Mutational analysis of an antibody Fv modeled against a BrnT family toxin

The starting design was an antibody Fv that sat against an arginine-rich face of a bacterial BrnT family toxin. Effects on binding were estimated from computed structures, and neither the structures nor the outcomes were checked by experiment.

Target: MNFRWNQWNTQHIAEHGVEPEDAEAAVLDASAPYSRYRGDGKWLVWGRGTDGKPLQVVFVFDEEGAIFVIHARPLTPREEQRFRRNRK

Starting design: VH: EVQLVESGGALVQPGRSLRLSCAASGFTFSKYDMHWVRQAPGKGLEWVSGIDFDGSDTGYADSVKGRFTISRDNAKNSLYLQVNSLRAEDTALYYCVKERYDDDSSRKYSNALDYWGQGTLVTVSS VL: DIVMTQFPLSLPVTPGEPASISCRSSQSLLASSGDNYLDWYLQKPGQSPQLLIYLASYRFSGVPDRFSGSGSGTDFTLKISRVEAEDVGVYYCMQNYLSLTFGQGTRLEIK

Predicted complex (target, then binder):
């Protein structure tokens, strides 16, 4: 699984306290039902980062098929409750 | 362009049941969490129930647990609320409500309730 | 459940004057992301509620810039810089941080 990072997307997710390594871990951890196509090439996933903290990550595939993360943030407590109920 | 049209509200006696429906259009229904919110005449807003995009997770306010059942049919773009054992305090206008998500590349994210139907009236009276 | 308390419950205003509505939560709405999960809705007479402000301070699409939201944690404010006749109705705050709960509403009226 190939990820593409540049200064824009790295800085964008850092505003929510998310590092590229955490977002990558969350995408790789994502599974049904929390891997969703949102239209316009965008995917929305919920998965655990490197420290086990659940994140929402939004990404697109670029022309080479690499994952380009466009947004990432921690789940809210409301979302975490849903995540834990439906993920194990 | 987003439309949510509720139906199924009626005047009924206590202890009876109704099935409320909401027809959705103008967006990809199966991608969004949905809610029912009610408003008693002259009163404020009360969240009643929510259901996630694929129907696998549901939630209920304590006041309706065990009596109300939310469901959805994504093939029909429809949201439902089965309301059983109705009580006088369930008298309200019931809104079908869409939750948004922020799919913009900006850093802003929201689970706000961005579109509301016009409501369907349930009146429980002896 | 997080209890949402609004003040005042009734707000008579003169057109052209500012208005300010407060909302207080029983628990902090500040997420670890740095966002406050507090929204504002307006219900005009005879209409369904409409979203005004999300994440405490961001105006929803089509909302005039005379509306602004502020606050963090447990204390939030909606301000209207110059009230217009079309602004009459009931204003609700809502939290979606843990479950979904609404304030009791603030009725804004032209006096």
């Amino acid at each position: 699984m190939n990820f593409r990072w540049n200064q824009w997307n790295t800085q964008h997710i850092a505003e929510h306290g998310v590092e590229p390594e955490d977002a990558e871990a969350a995408v790789l951890d994502a599974s049904a039902p929390y891997s969703r196509y949102r239209g316009d090439g965008k995917w929305l996933v919920w998965g655990r980062g490197t420290d086990g903290k659940p994140l929402q990550v939004v990404f697109v595939f670029d022309e080479e098929g690499a994952i380009f993360v466009i947004h990432a943030r921690p789940l809210t407590p409301r979302e975490e409750q849903r995540f834990r109920r439906n993920r194990k | 362009e987003v439309q949510l049209v509720e139906s199924g509200g009626a005047l009924v006696q206590p202890g009876r049941s109704l099935r409320l429906s909401c027809a959705a259009s103008g967006f990809t229904f199966s991608k969004y969490d949905m809610h029912w919110v009610r408003q008693a005449p002259g009163k404020g807003l009360e969240w009643v129930s929510g259901i996630d995009f694929d129907g696998s997770d549901t939630g209920y306010a304590d006041s309706v647990k065990g009596r109300f059942t939310i469901s959805r049919d994504n093939a029909k773009n429809s949201l439902y609320l089965q309301v059983n054992s109705l009580r006088a305090e369930d008298t309200a206008l019931y809104y079908c409500v869409k939750e948004r998500y922020d799919d913009d590349s900006s850093r802003k994210y929201s689970n706000a309730l961005d579109y509301w139907g016009q409501g369907t009236l349930v009146t429980v009276s002896s | 459940d997080i209890v949402m308390t609004q003040f005042p419950l009734s707000l008579p205003v003169t057109p052209g004057e500012p208005a300010s509505i407060s909302c207080r939560s029983s628990q902090s709405l500040l997420a670890s992301s740095g966002d406050n999960y507090l929204d504002w809705y307006l219900q005009k007479p005879g209409q369904s509620p409409q979203l005004l402000i999300y994440l405490a301070s961001y105006r929803f699409s089509g909302v005039p810039d005379r509306f602004s939201g502020s606050g963090s944690g447990t204390d939030f404010t909606l301000k209207i810089s110059r009230v217009e006749a079309e602004d009459v109705g009931v204003y609700y705050c809502m939290q979606n941080y843990l479950s979904l709960t609404f304030g009791q509403g603030t009725r804004l009226e032209i006096k």

Numbering is sequential along each chain rather than by an antibody scheme. Binder residues are marked VH or VL, and unmarked residues belong to the target.

VH Asp33, VH Asp57 and VH Glu99 formed salt bridges with Arg82, Arg85 and Arg78, respectively, along one target helix. VH Phe53 rested against Pro33, Tyr34 and Arg36, while CDR-H3 reached across the target's strands to Trp8 and Glu15. CDR-L1 lay by His16, Arg73 and Thr76, and CDR-L3 covered Pro77 and Arg78. Each trial was made on, and compared with, the best design so far, called the working design.

Trial 1 changed VH aspartate 103 to asparagine and VL serine 33 to valine: a worse binder, by prediction. The CDR-H3 position lost its backbone hydrogen bond to Lys42, and the CDR-L1 position left His16 and Arg73 for Pro74. The Fv shifted, and either mutation could have been responsible.

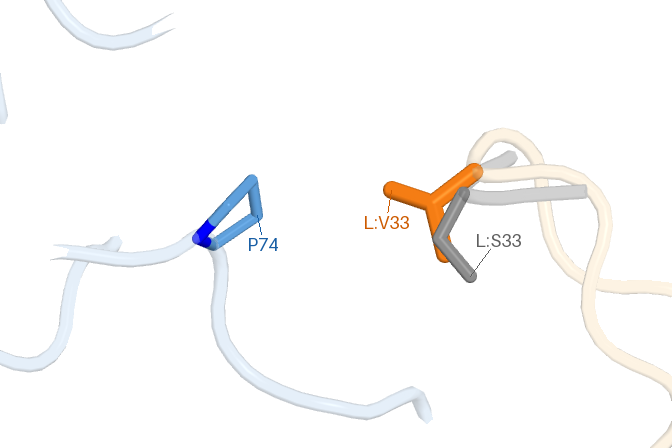
VL serine 33 to valine near Pro74, with the old binder laid onto the new pose, the old side chain gray, the new one orange and the target blue. Only one of the repeated predictions is pictured each time, with dashes for its possible hydrogen bonds; the discussion ignores those that don't recur across predictions.

In trial 2, the VH phenylalanine 53 to tyrosine variant kept about the predicted binding strength of the working design. The CDR-H2 ring stayed against Pro33 and Arg36, gaining a hydrogen bond to the Pro33 backbone but losing Tyr34. The exchange appeared roughly even, and phenylalanine was retained.

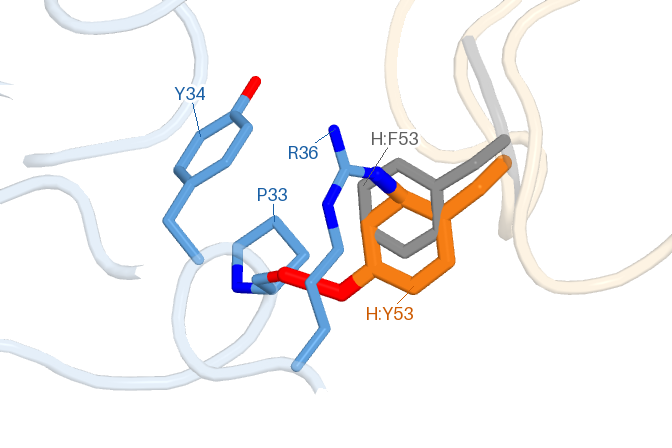
VH phenylalanine 53 to tyrosine beside Pro33, Tyr34 and Arg36.

With VH serine 105 to glycine in trial 3, modeled binding stayed about where it was. The serine, in CDR-H3, had leaned on Trp8, whereas glycine only grazed His12 and His71. That small contact was probably worth little, and the mutation was not kept.

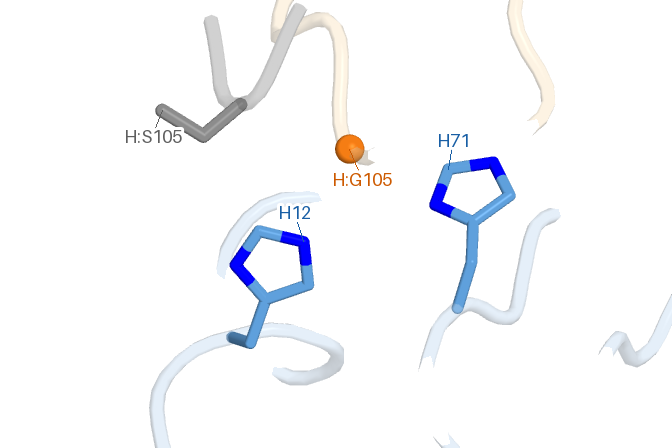
VH serine 105 to glycine near His12 and His71, with the old binder overlaid on the new pose.

In trial 4, VH aspartate 57 to glutamine, VL tyrosine 97 to isoleucine and VL leucine 98 to proline seemed to leave predicted affinity lower. The neutral glutamine still hydrogen-bonded to Asn86 but gave up the Arg85 salt bridge. In CDR-L3, the backbone bonds to Arg78 disappeared, and the proline met Gln81 instead of Pro77. The pose moved, and no single cause could be separated.

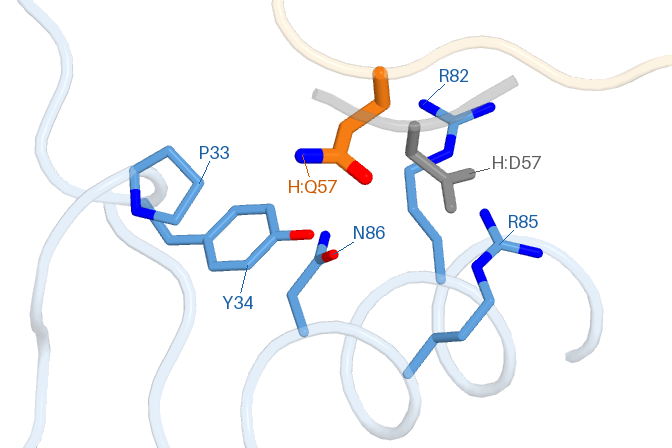
VH aspartate 57 to glutamine, with Arg82, Arg85 and Asn86.

Trial 5 changed VH serine 56 to valine: essentially no change in predicted binding. The larger, nonpolar side chain settled against Pro33, which serine had only brushed. The Fv shifted, VH Phe53 left Pro33, and VH Asp52 gained salt bridges to Arg36 and Arg82. Gains and losses may have canceled, and serine stayed.

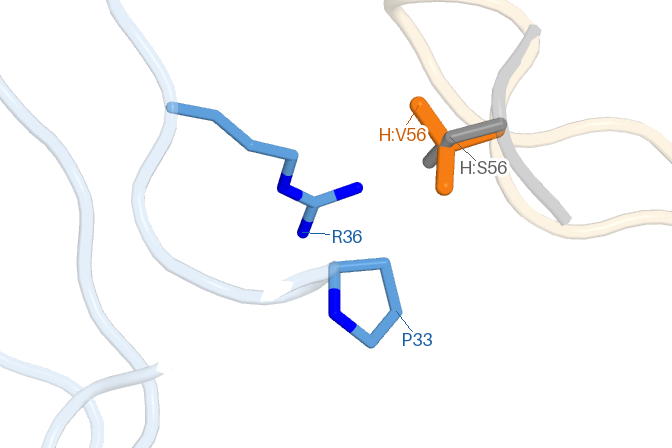
VH serine 56 to valine near Pro33 and Arg36, with the old binder overlaid on the new pose.

In trial 6, the variant with VL aspartate 35 to asparagine and VL tyrosine 97 to arginine lost predicted strength against the working design. The asparagine dropped a marginal contact with His16, while the arginine preserved the tyrosine's contacts with Pro77 and Arg78. The pose shifted. Both mutations made the Fv more positive, which may have been unfavorable against this basic surface.

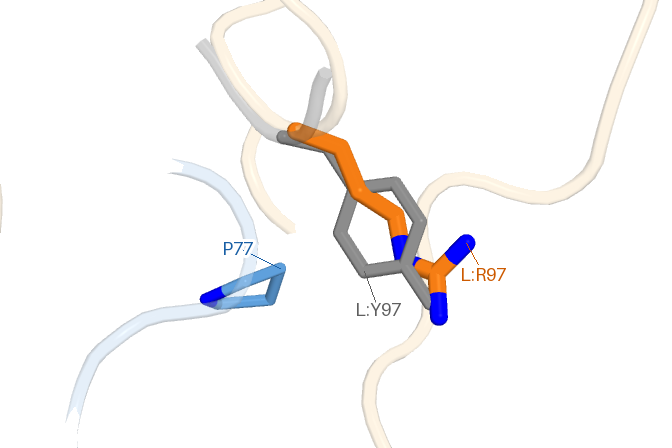
VL tyrosine 97 to arginine at Pro77, with the old binder overlaid on the new pose.

With VL serine 32 to arginine in trial 7, modeled binding got better. The serine in CDR-L1 had hardly reached Lys53 and Pro74. The longer arginine lay along Pro74 and formed a salt bridge with Glu80, which apparently outweighed having the positive Lys53 nearby. This variant became the working design.

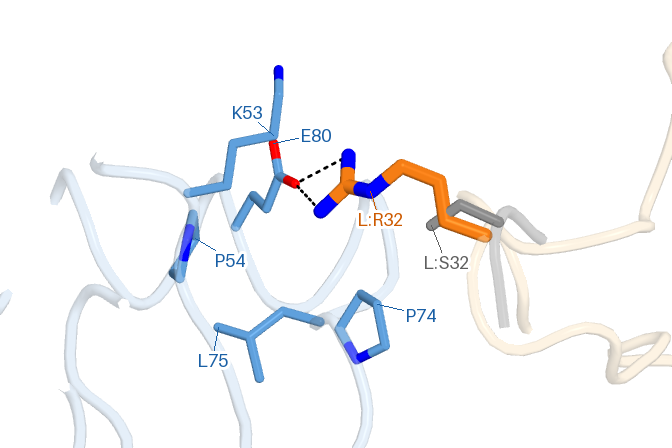
VL serine 32 to arginine among Lys53, Pro74 and Glu80.

In trial 8, VH tyrosine 101 to glutamine appeared to leave predicted affinity lower. The CDR-H3 tyrosine had lain against Arg38, which glutamine scarcely reached. The Fv moved, and VL Arg32 came off Pro74. An aromatic ring may have helped by facing the arginine's flat charged group or by shaping the loop.

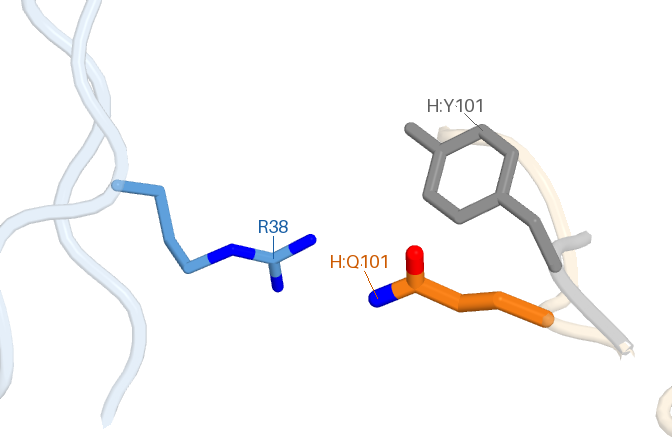
VH tyrosine 101 to glutamine near Arg38, with the old binder overlaid on the new pose.

Trial 9 combined VH tyrosine 101 to phenylalanine, VH tyrosine 109 to threonine and VL tyrosine 97 to phenylalanine: a weaker predicted binder. Both phenylalanines preserved the old contacts, and VH Phe101 added Leu44 and Gln56. The short threonine, however, lost Val58, His71 and a backbone bond to Arg73, and the pose shifted. This pointed to VH 109 without isolating it.

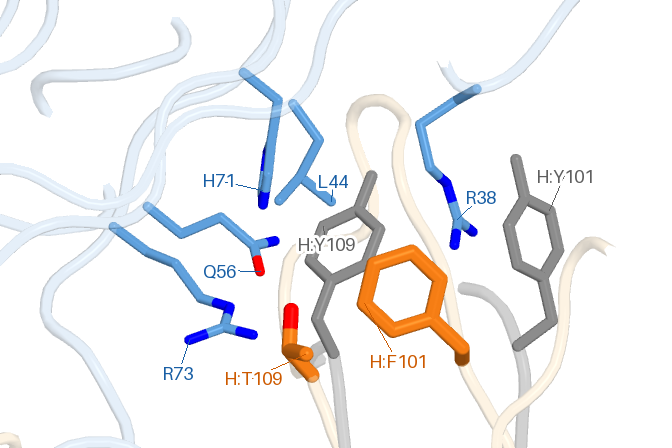
VH tyrosine 109 to threonine and VH tyrosine 101 to phenylalanine near Arg38, Leu44, His71 and Arg73, with the old binder overlaid on the new pose.

In trial 10, the variant with VH lysine 31 to asparagine and VH lysine 108 to glutamine gained predicted strength over the working design. The CDR-H1 asparagine kept the backbone bond to Arg38 but not the lysine's packing, and the CDR-H3 glutamine lost a faint contact with His16. These contacts did not explain the gain, but removing positive charge may have eased repulsion. Both mutations were carried forward.

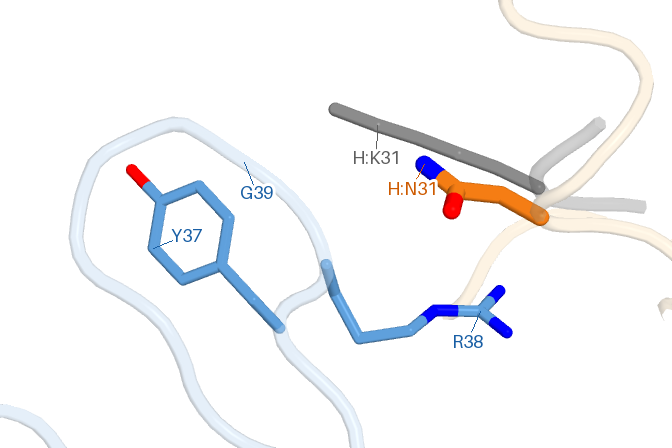
VH lysine 31 to asparagine beside Tyr37, Arg38 and Gly39.

With VH arginine 100 to serine, VH tyrosine 101 to phenylalanine and VL tyrosine 37 to glutamine in trial 11, modeled binding improved. VH Ser100 just reached Arg38, where the arginine had made no stable contact, and VH Phe101 lost the tyrosine's by then slight contacts. VL Gln37 stayed on Thr76 but lost a hydrogen bond to Arg73. Nearby, VH Asp102 gained a salt bridge to Lys42. Reduced positive charge was again a plausible reason, though no mutation was tested alone. All three entered the working design.

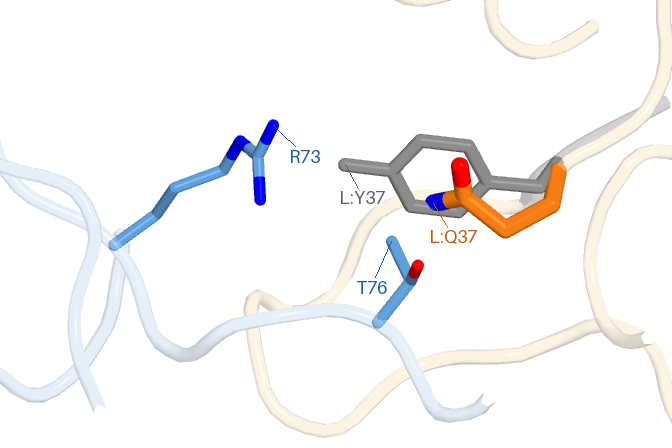
VL tyrosine 37 to glutamine beside Arg73 and Thr76.

In trial 12, VL serine 33 to asparagine and VL asparagine 96 to glutamine seemed to leave predicted affinity lower. VL Gln96 kept the backbone bond to Arg78, but VL Asn33 lost both packing and a backbone bond with His16 and met Pro74 instead. The resemblance to the valine in trial 1 suggested that a small residue fitted best there.

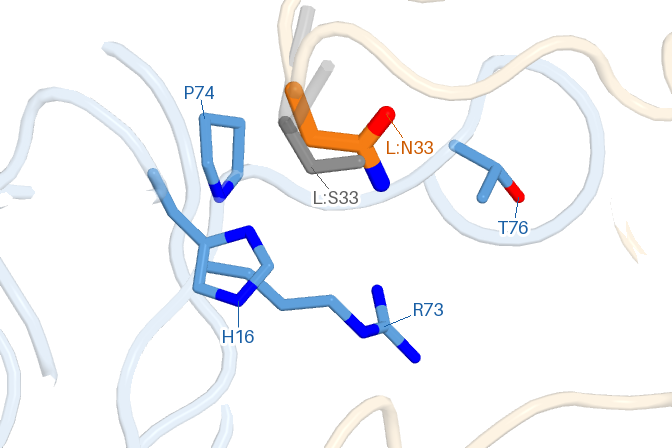
VL serine 33 to asparagine among His16, Arg73, Pro74 and Thr76.

Trial 13 changed VL arginine 32 to lysine and VL tyrosine 97 to aspartate: a poorer binder in the model. The lysine stayed on Pro74, left Lys53 and restored the Glu80 salt bridge, which the arginine no longer made. The aspartate kept the contacts with Pro77 and Arg78. These local changes did not explain the decline, although VH Asp102 also lost its salt bridge to Arg38.

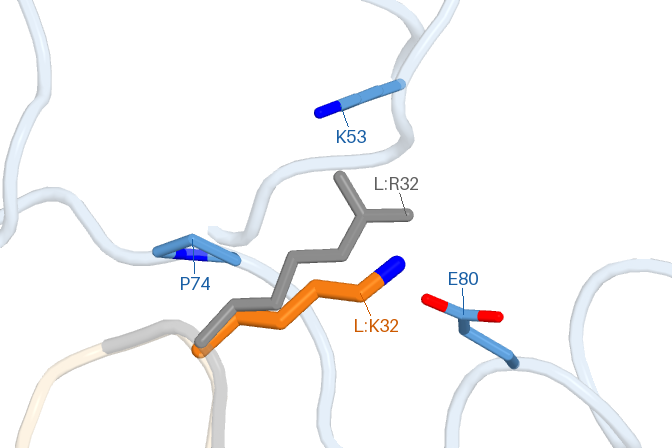
VL arginine 32 to lysine near Lys53, Pro74 and Glu80.

In trial 14, the variant with VL tyrosine 97 to leucine and VL leucine 98 to proline lost a great deal of predicted strength. VL Leu97 preserved the old contacts, but the proline left Pro77, VL Asn96 lost its bond to Arg78, and VL Ser33 no longer rested on His16. Proline restricts the backbone and may have distorted CDR-L3, though it was never tried alone.

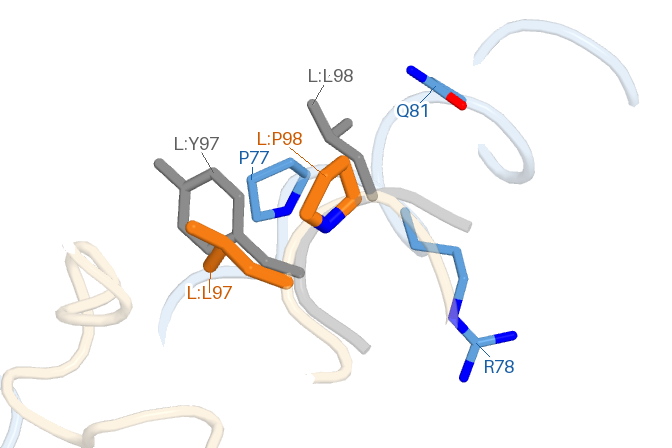
VL tyrosine 97 to leucine and VL leucine 98 to proline near Pro77, Arg78 and Gln81.

With VH aspartate 102 to glycine in trial 15, modeled binding stayed roughly level. The salt bridges to Arg38 and Lys42 vanished, but VH Phe101 settled against Arg38 and Leu44, and VH Asn31 regained a backbone bond to Arg38. These contacts may have compensated, and the aspartate was retained.

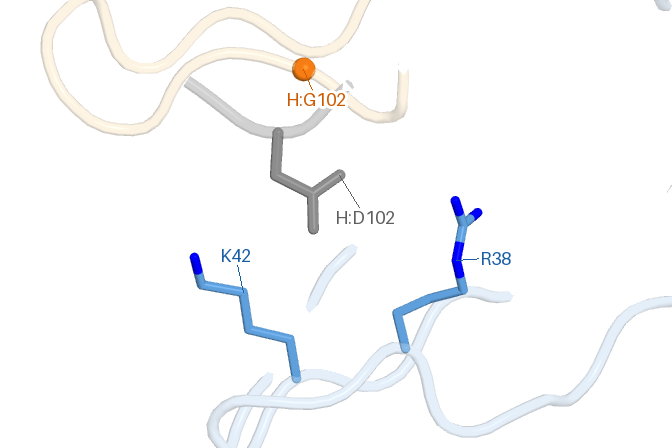
VH aspartate 102 to glycine near Arg38 and Lys42.

In trial 16, VH aspartate 102 to isoleucine, VH arginine 107 to lysine and VH tyrosine 109 to glutamate appeared to leave predicted affinity lower. The isoleucine lost the same salt bridges, the lysine gave up Trp8 and a backbone bond to His71, and the glutamate kept His71 but lost Val58. Since glycine had been tolerated at VH 102, the other two mutations were the likelier causes.

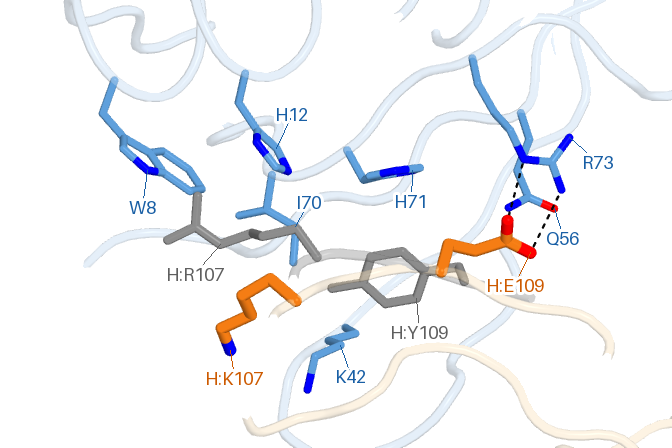
VH tyrosine 109 to glutamate and VH arginine 107 to lysine near Trp8, His12, His71 and Arg73.

The best design overall came from trial 11 and was predicted to bind far better than the start, with a confidently modeled interface. It carried VH Asn31, VH Ser100, VH Phe101, VH Gln108, VL Arg32 and VL Gln37.

Final design: VH: EVQLVESGGALVQPGRSLRLSCAASGFTFSNYDMHWVRQAPGKGLEWVSGIDFDGSDTGYADSVKGRFTISRDNAKNSLYLQVNSLRAEDTALYYCVKESFDDDSSRQYSNALDYWGQGTLVTVSS VL: DIVMTQFPLSLPVTPGEPASISCRSSQSLLARSGDNQLDWYLQKPGQSPQLLIYLASYRFSGVPDRFSGSGSGTDFTLKISRVEAEDVGVYYCMQNYLSLTFGQGTRLEIK

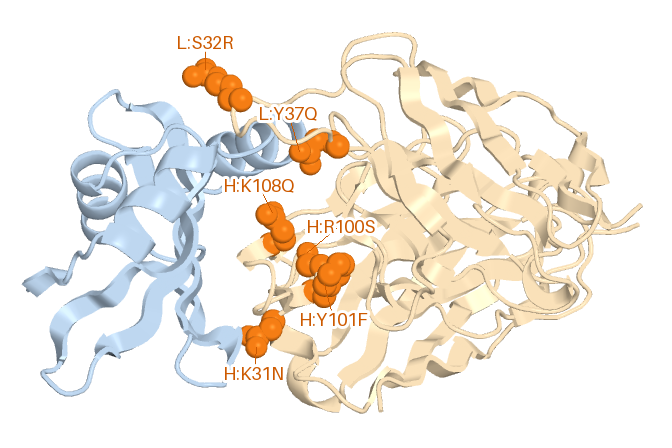
The final complex, with the target pale blue, the binder pale orange and the side chains that differ from the start as orange spheres.

The predictions favored a binder that met this basic face with acidic side chains and little spare positive charge. VH Asp33, VH Asp57 and VH Glu99 held the helical arginines, although none was mutated alone. VH Asp102 and VH Asp104 engaged Lys42, with the former replaceable by glycine. Arginine still had a place where its length provided packing, at VL 32 along Pro74 and at VH 107 against Trp8 and His12.

The models also favored aromatic rings at VH 53 by Pro33, at VH 101, and probably at VH 109 over Val58 and His71. In VL, they favored a small residue at position 33 beside His16, and Asn96, Tyr97 and Leu98 left intact around Pro77 and Arg78. Glutamine at VH 101 was disfavored on its own. On the weaker evidence of combined mutations, so were proline at VL 98, larger residues at VL 33, and replacement of VL Tyr97 or VH Tyr109.